Side-chain edits to a nanobody against an archaeal thioredoxin-like protein

The starting design was a nanobody (VHH) of 126 residues, modelled against a thioredoxin-like fold domain-containing protein from Archaea. It sat across a strand of the target, with CDR1 reaching onto a neighbouring helix and CDR3 covering the strand and an adjacent loop. All structures were computed, and every change in binding reflects how a structure prediction model scored the variant's interface, not a measurement.

Target sequence: MKMTTVELYYSDTCLTCHQVRALLMETLPKTVKFKEINTSYPEGKQKASELNIMSVPTVVIDKDVVFVGRVSKDELLKELSLRK

Starting binder sequence: EVQLLESGGGLVQPGGSLRLSCAASGIFSLRHALSWVRQAPGKGPEWVSGISVGDGKTYYADSVQGRFTISRDNSKNTLYLQMNSLRAEDTAVYYCARFVIVYDDGRLTFQGLFSRGQGTLVTVSS

Predicted structure:
């Protein structure tokens, strides 16, 4: 089964992460698997390190780090279309 | 998956010129930059230059500004680094690498991804 996965890396103290989460929830189609990775905890921190993620929010599409920091709806839609 | 292959390294005299190539394949995000990173013997990696996938804007480290020119051939998905006025301190293995462009508080920075090629050696020596 070939399903696009979008992961949001966030932390408990990250205010802008809430804005990116809201955008992702509003914009991602039902066919996309959405996961959140909390870097405040050891497991999430380890996953972030494996992808060289140094700040949050970070959006990973499948295994590819795509957005670090702020994301616009237009940018997100363009990236999703590149990966169909 | 993204694949990167560098070529064009060699031995050149100080003041000389050399052009590096990087054959790239795969899909690149509009927020990515294709970049050159170099590593001199016994030293850590040094970012050299990058070109934005989205808008084609070029960026250079202070140490190479005015001497090196990065370019990309969109039709051939190939990245180039034209190196002029070479100096002994430019001796290094040069890697083609992928970076994410980060916009933070009006600043632009680059965050490295782990994908890079095998490298190509440039030696600048009399």

Residues are numbered sequentially along each chain, not by an antibody scheme. In the binder's CDR1, S29 and the backbone of L30 hydrogen-bonded to E79 on the target helix. Binder R31 formed a salt bridge with target E75, lay against F67 and bonded to the backbone of R70. In CDR3, R98 paired with target D64, while V100, V102 and L113 covered the target strand's V65 and V68. Binder Q111, G112 and F114 met the target loop around N52.

The first mutant carried L30I in CDR1, where leucine had rested against target K78. It came out ahead of the starting design in the prediction and became the best design so far. Isoleucine kept the K78 contact and the backbone bond to E79, and also reached target E75. Branching closer to the backbone probably fitted it better against the aliphatic stems of these charged helix residues.

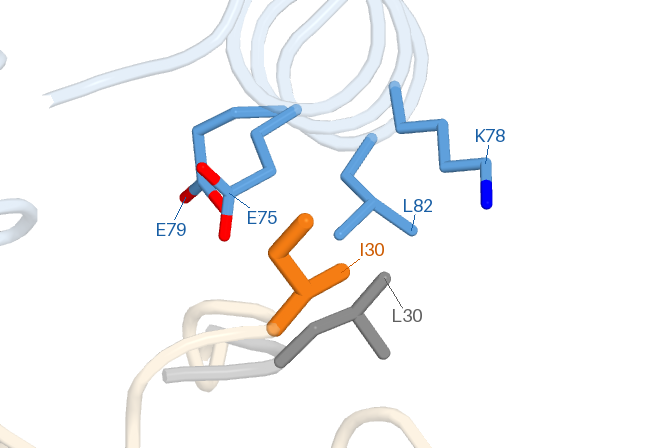
L30I beside target E75, K78, E79 and L82, with the old side chain gray, the new one orange and target residues blue. Throughout, dashed lines are the polar contacts of just the one model drawn; the text follows the consensus of the predictions, so the two can differ.

The next mutant combined F28I/H32N in CDR1. F28 had only grazed target L82, and H32 had hydrogen-bonded to the backbone of target V65. Predicted binding was improved, and both edits were carried forward. I28 still only brushed L82, and N32 found no stable partner. Binder S29 also lost a contact with target V66, and Q111 and G112 lost their bonds to target N52. These losses did not explain the gain, and neither edit could be credited alone.

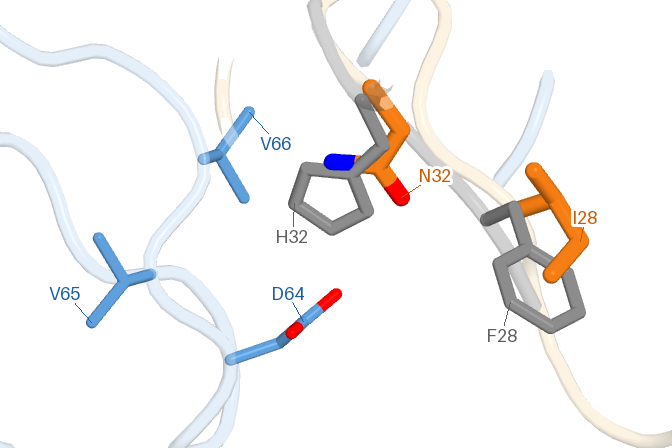
F28I/H32N with target D64, V65 and V66.

S29L replaced the CDR1 serine that hydrogen-bonded to target E79. The mutant scored far below the best design so far and was set aside. The model could not place it on the target with confidence. Leucine has no hydroxyl to offer a carboxylate, and its bulk may also have crowded the site.

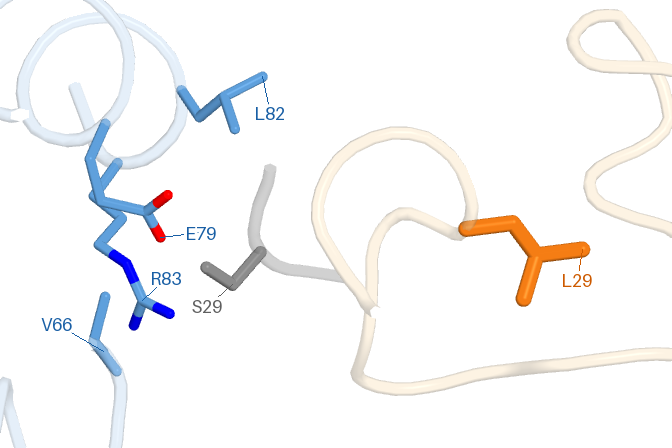
S29L laid onto the earlier design's pose, with target V66, E79, L82 and R83.

A33V enlarged a CDR1 residue that had no lasting contact with the target. It was superior by the score and was retained. Valine made no lasting contact either, although binder Q111 regained its bond to the backbone of target N52. The benefit was presumably indirect, perhaps arising from packing within the nanobody that supported its loops.

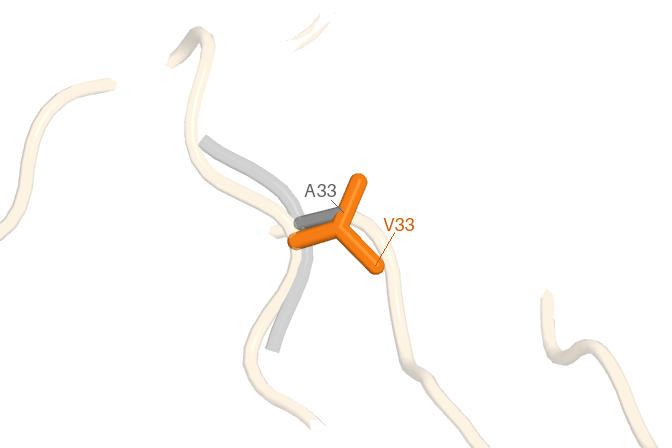
A33V, with no target residue near enough to be drawn.

In CDR3, F114R exchanged a ring that lay against target N52 for a long, charged side chain. Predicted binding was essentially unchanged, and phenylalanine stayed. The arginine hydrogen-bonded to the backbone of target E50, and binder Y103 gained a backbone-to-backbone bond with target R70. The new polar contacts may have roughly offset the lost packing.

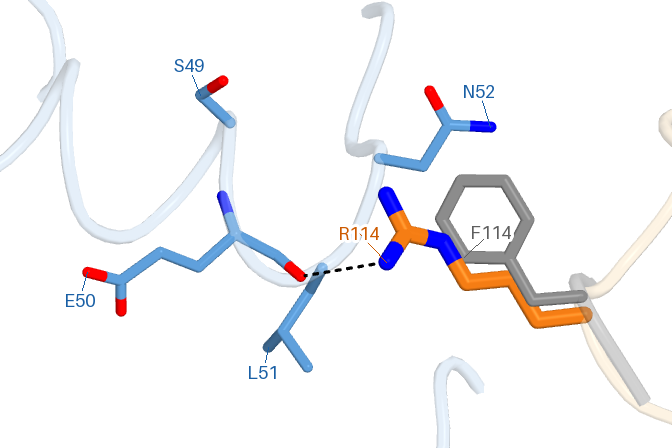
F114R with target S49, E50, L51 and N52.

G112D placed an acidic side chain in CDR3 where glycine had only just reached target N52. This mutant scored above the best design so far and replaced it. The aspartate had no steady partner on the target. Binder Y103 gained the backbone bond with target R70, while Q111 and F114 let go of N52. Replacing a flexible glycine may have biased CDR3 toward the R70 pairing, although that bond had also appeared with F114R without a net gain.

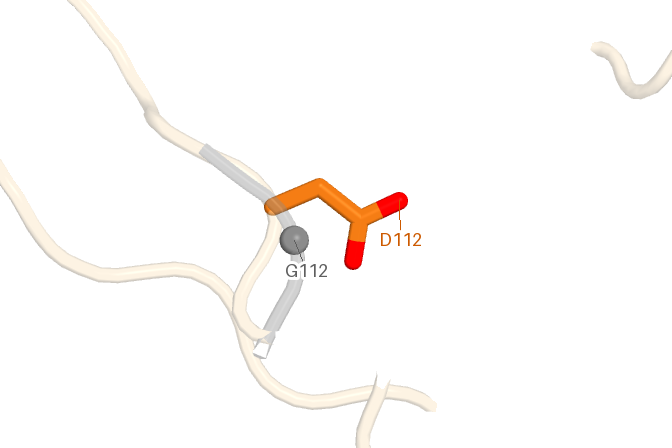
G112D, with no target residue within drawing range.

I27F/G54Y introduced aromatic rings into CDR1 and CDR2. I27 had leaned on R83 of the target helix, whereas G54 had made no regular contact. The pair came out behind in the prediction and was dropped. F27 touched target E79, L82 and R83, Y54 reached target K78, and binder F114 returned to target N52. The added contacts did not account for the decline, and this mutant alone could not show which edit was responsible.

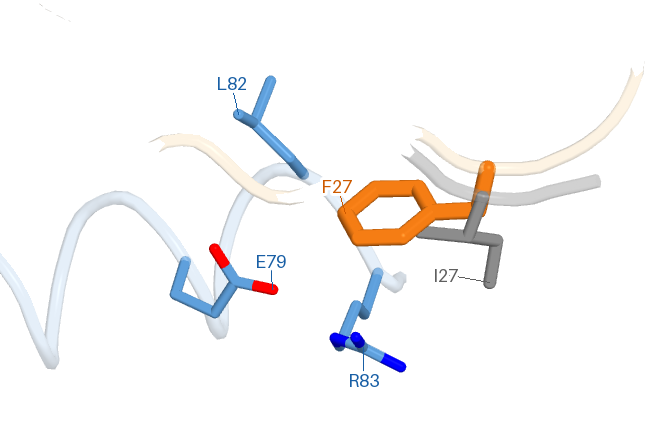
The I27F edit of I27F/G54Y, with target E79, L82 and R83.

V100R altered a CDR3 valine that sat against V68 on the target strand. Predicted binding was greatly reduced, so valine was kept. The binder adopted a different pose, in which arginine lay along target V65 and hydrogen-bonded to the backbones of L51 and N52. A long, charged residue was probably a poor match for the nonpolar patch at V68, and its new bonds seemed not to make up for the original fit.

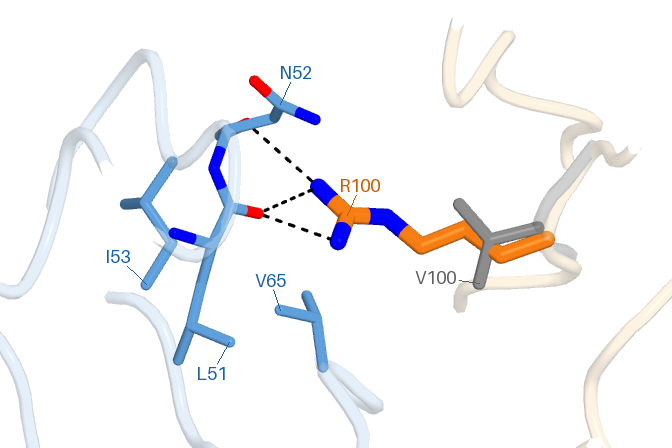
V100R with target L51, N52, I53 and V65, the old binder laid onto the new pose.

S29K put a positive charge in place of the serine bonded to target E79. It was far inferior by the score and was discarded. No reliable pose emerged. Lysine could in principle pair with glutamate, but it was probably too long to do so from the place that serine occupied.

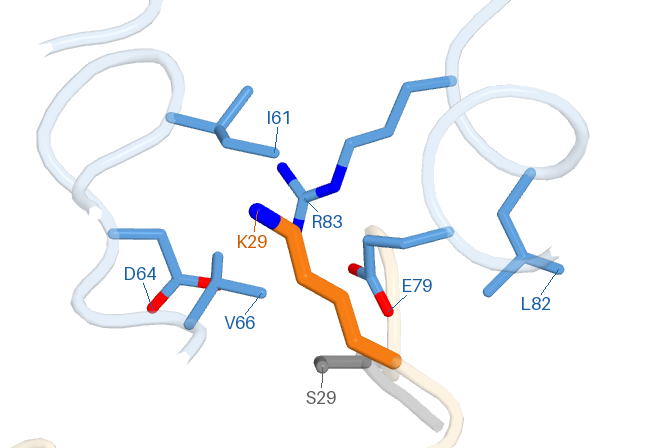
S29K laid onto the earlier design's pose, with target I61, D64, V66, E79, L82 and R83.

S29F exchanged the same serine, and its hydroxyl bond to target E79, for an aromatic side chain. The mutant fell far behind in the prediction and was not kept. Its placement was again uncertain. As with leucine, added bulk and the loss of a hydrogen-bond donor were the likely causes.

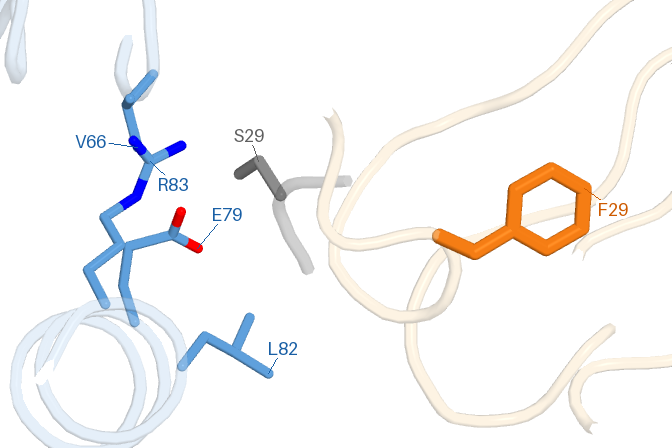
S29F laid onto the earlier design's pose, with target V66, E79, L82 and R83.

With S29P, the serine facing target E79 gave way to a compact, cyclic residue. This scored far below the best design so far, which stood. The pose shifted, and proline rested against target V66 without the bond to E79. Proline donates no hydrogen bond and restricts the backbone, so modest size alone appeared insufficient here.

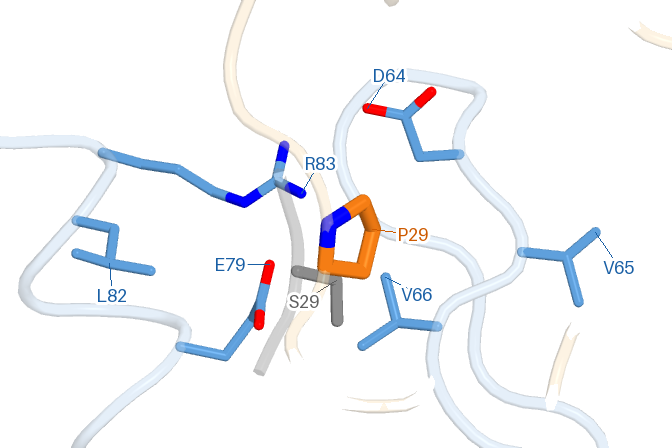
S29P with target D64, V65, V66, E79, L82 and R83.

I27F/I30L changed two CDR1 isoleucines lying on the target helix. I27 had contacted R83, and I30 by this stage lay against E75, K78 and L82. Predicted binding was sharply reduced, and both isoleucines were retained. F27 touched L82 and R83, and binder F114 regained target N52. L30 kept L82 and its backbone bond to E79 but lost E75 and K78, a plausible cost given the earlier advantage of isoleucine at this position.

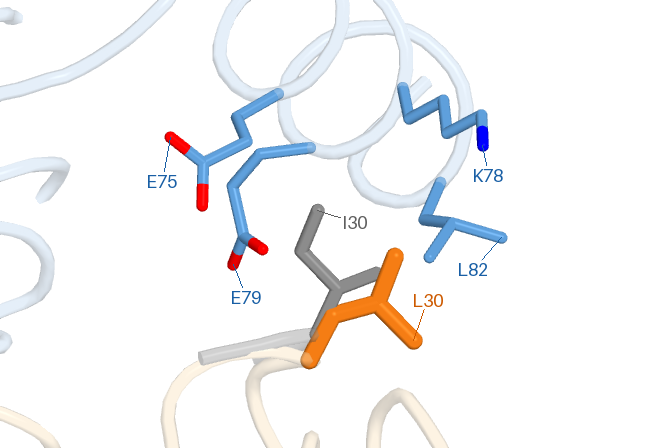
The I30L edit of I27F/I30L, with target E75, K78, E79 and L82.

I27F was then made alone, replacing the isoleucine that met target R83. It was inferior by the score and was not adopted. The ring spread over target E79, L82 and R83, so the wider contact did not explain the result, though a rigid ring may have disturbed the seating of CDR1. This edit could have accounted for the decline of I27F/G54Y, while the steeper fall of I27F/I30L pointed to an added penalty from leucine.

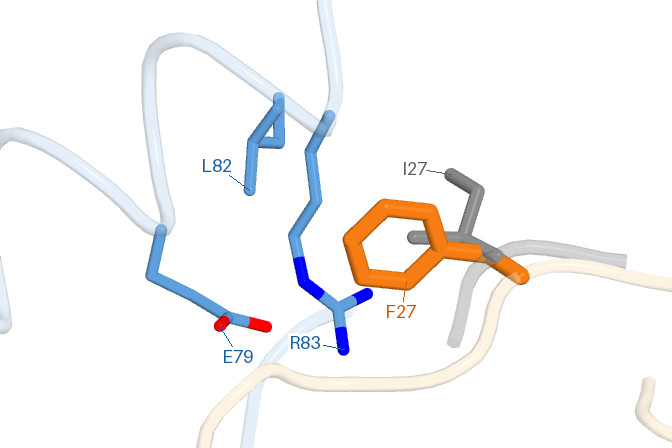
I27F alone, with target E79, L82 and R83.

S29T preserved the hydroxyl group with which serine had bonded to target E79 and added a methyl group. The mutant came out far behind in the prediction, and serine remained. The model found no dependable pose. Since threonine can donate the same kind of bond, the result suggested that the site had little room, or that the loop could not accommodate a side chain branched so near the backbone.

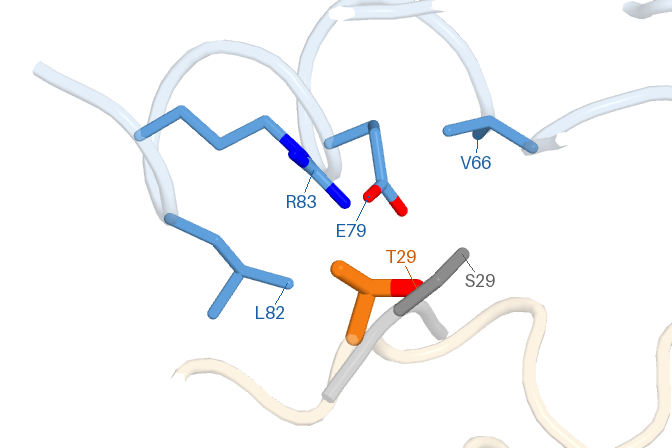
S29T laid onto the earlier design's pose, with target V66, E79, L82 and R83.

S29R/L113I changed both the serine bonded to target E79 and a CDR3 leucine resting on target V65. It scored far below the best design so far, and neither edit was carried forward. R29 formed salt bridges with target D64 and E79 and lay against V66, but its charge came close to the like charge of target R83. I113 still touched V65, while binder Y103 lost its bond to target R70 and F114 regained target N52. Crowding and repulsion at position 29 seemed the likelier cause, given the other substitutions there, although neither edit was tested separately.

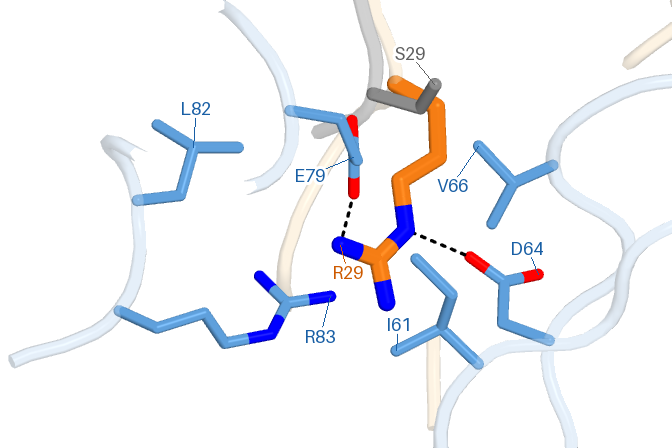
The S29R edit of S29R/L113I, with target I61, D64, V66, E79, L82 and R83.

L113Y put a larger, aromatic residue at the CDR3 position that covered target V65. It scored about level with the best design so far, and leucine was kept. Tyrosine contacted target N52, V65 and V68, its backbone bonded to N52, and binder F114 also reached V65. The position apparently had room for a ring, but the extra contacts brought no predicted advantage.

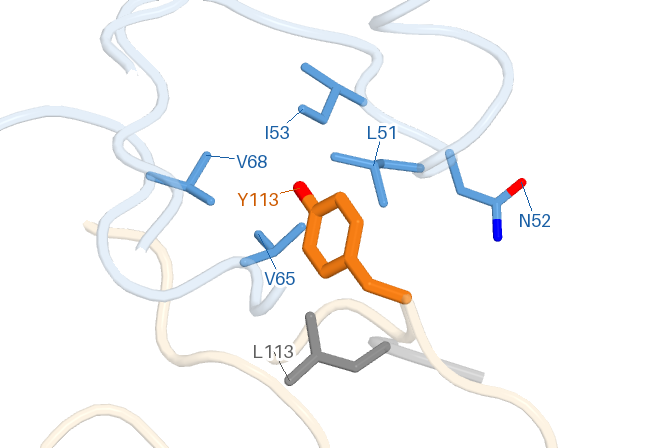
L113Y with target L51, N52, I53, V65 and V68.

I30N substituted a polar amide for the isoleucine lying across target E75, K78 and L82. Predicted binding was much reduced, and the edit was rejected. The binder could not be placed with any certainty. Although E75 and K78 are charged, position 30 probably faced their hydrocarbon stems, which together with L82 offered a surface poorly suited to asparagine.

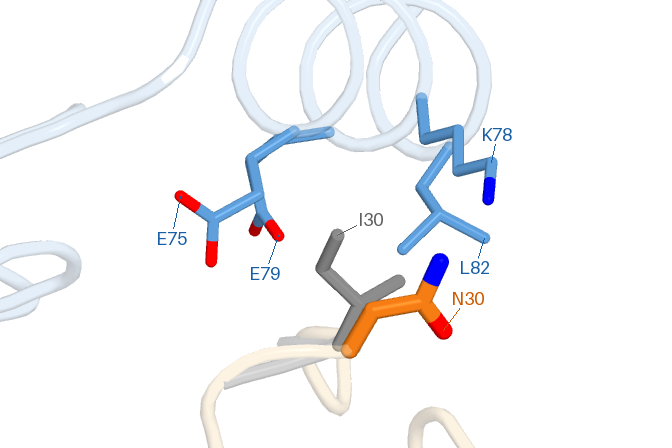
I30N laid onto the earlier design's pose, with target E75, K78, E79 and L82.

I27W brought an indole ring to the CDR1 position beside target R83. It was far inferior by the score, and isoleucine stayed. Tryptophan touched target L82 and R83, and binder F114 again met target N52. The contacts showed no obvious defect, but the decline from isoleucine through phenylalanine to tryptophan suggested a growing cost of bulk.

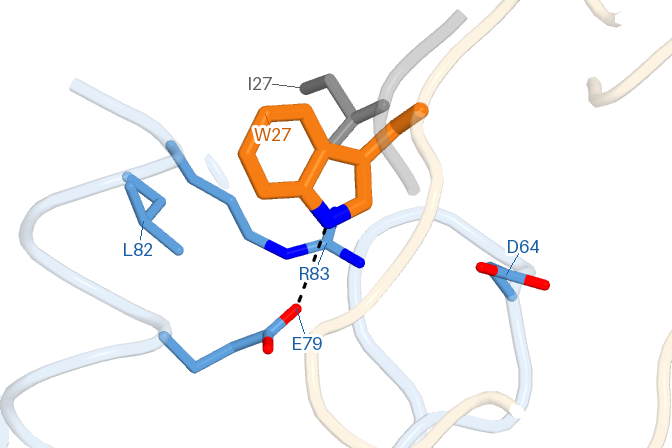
I27W with target D64, E79, L82 and R83.

The best design overall was therefore the one reached with G112D, carrying F28I/L30I/H32N/A33V/G112D. It scored far above the starting design, and its interface was predicted with confidence.

Final binder sequence: EVQLLESGGGLVQPGGSLRLSCAASGIISIRNVLSWVRQAPGKGPEWVSGISVGDGKTYYADSVQGRFTISRDNSKNTLYLQMNSLRAEDTAVYYCARFVIVYDDGRLTFQDLFSRGQGTLVTVSS

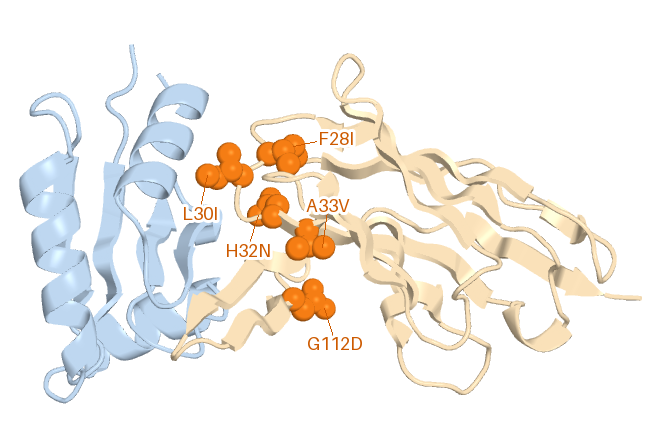
The whole final complex, with the target pale blue, the binder pale orange and the side chains that differ from the start as orange spheres.

The predictions favored a binder that fitted CDR1 closely to the target helix. Serine at position 29, bonded to target E79, was the strictest preference, since every mutant that replaced it fell far behind, even with threonine. Isoleucine was preferred at position 30, across target E75, K78 and L82, and at position 27, against R83. The modelled interface also rested on binder R31 and R98, paired with target E75 and D64, and on the backbone bond from Y103 to target R70, although these binder positions were never varied. Over the target strand, nonpolar side chains at binder positions 100, 102 and 113 covered V68 and V65.

Away from direct contact, the predictions favored binder V33 and D112, along with I28 and N32 as a pair, perhaps for their effects on loop shape. Tyrosine at 113 and arginine at 114 were tolerated without benefit. The changes to avoid were replacement of S29, aromatic bulk at 27, leucine or asparagine at 30, and arginine at 100. On this target, compact side chains that preserved the pose generally did better in the prediction than larger ones that touched more of the surface.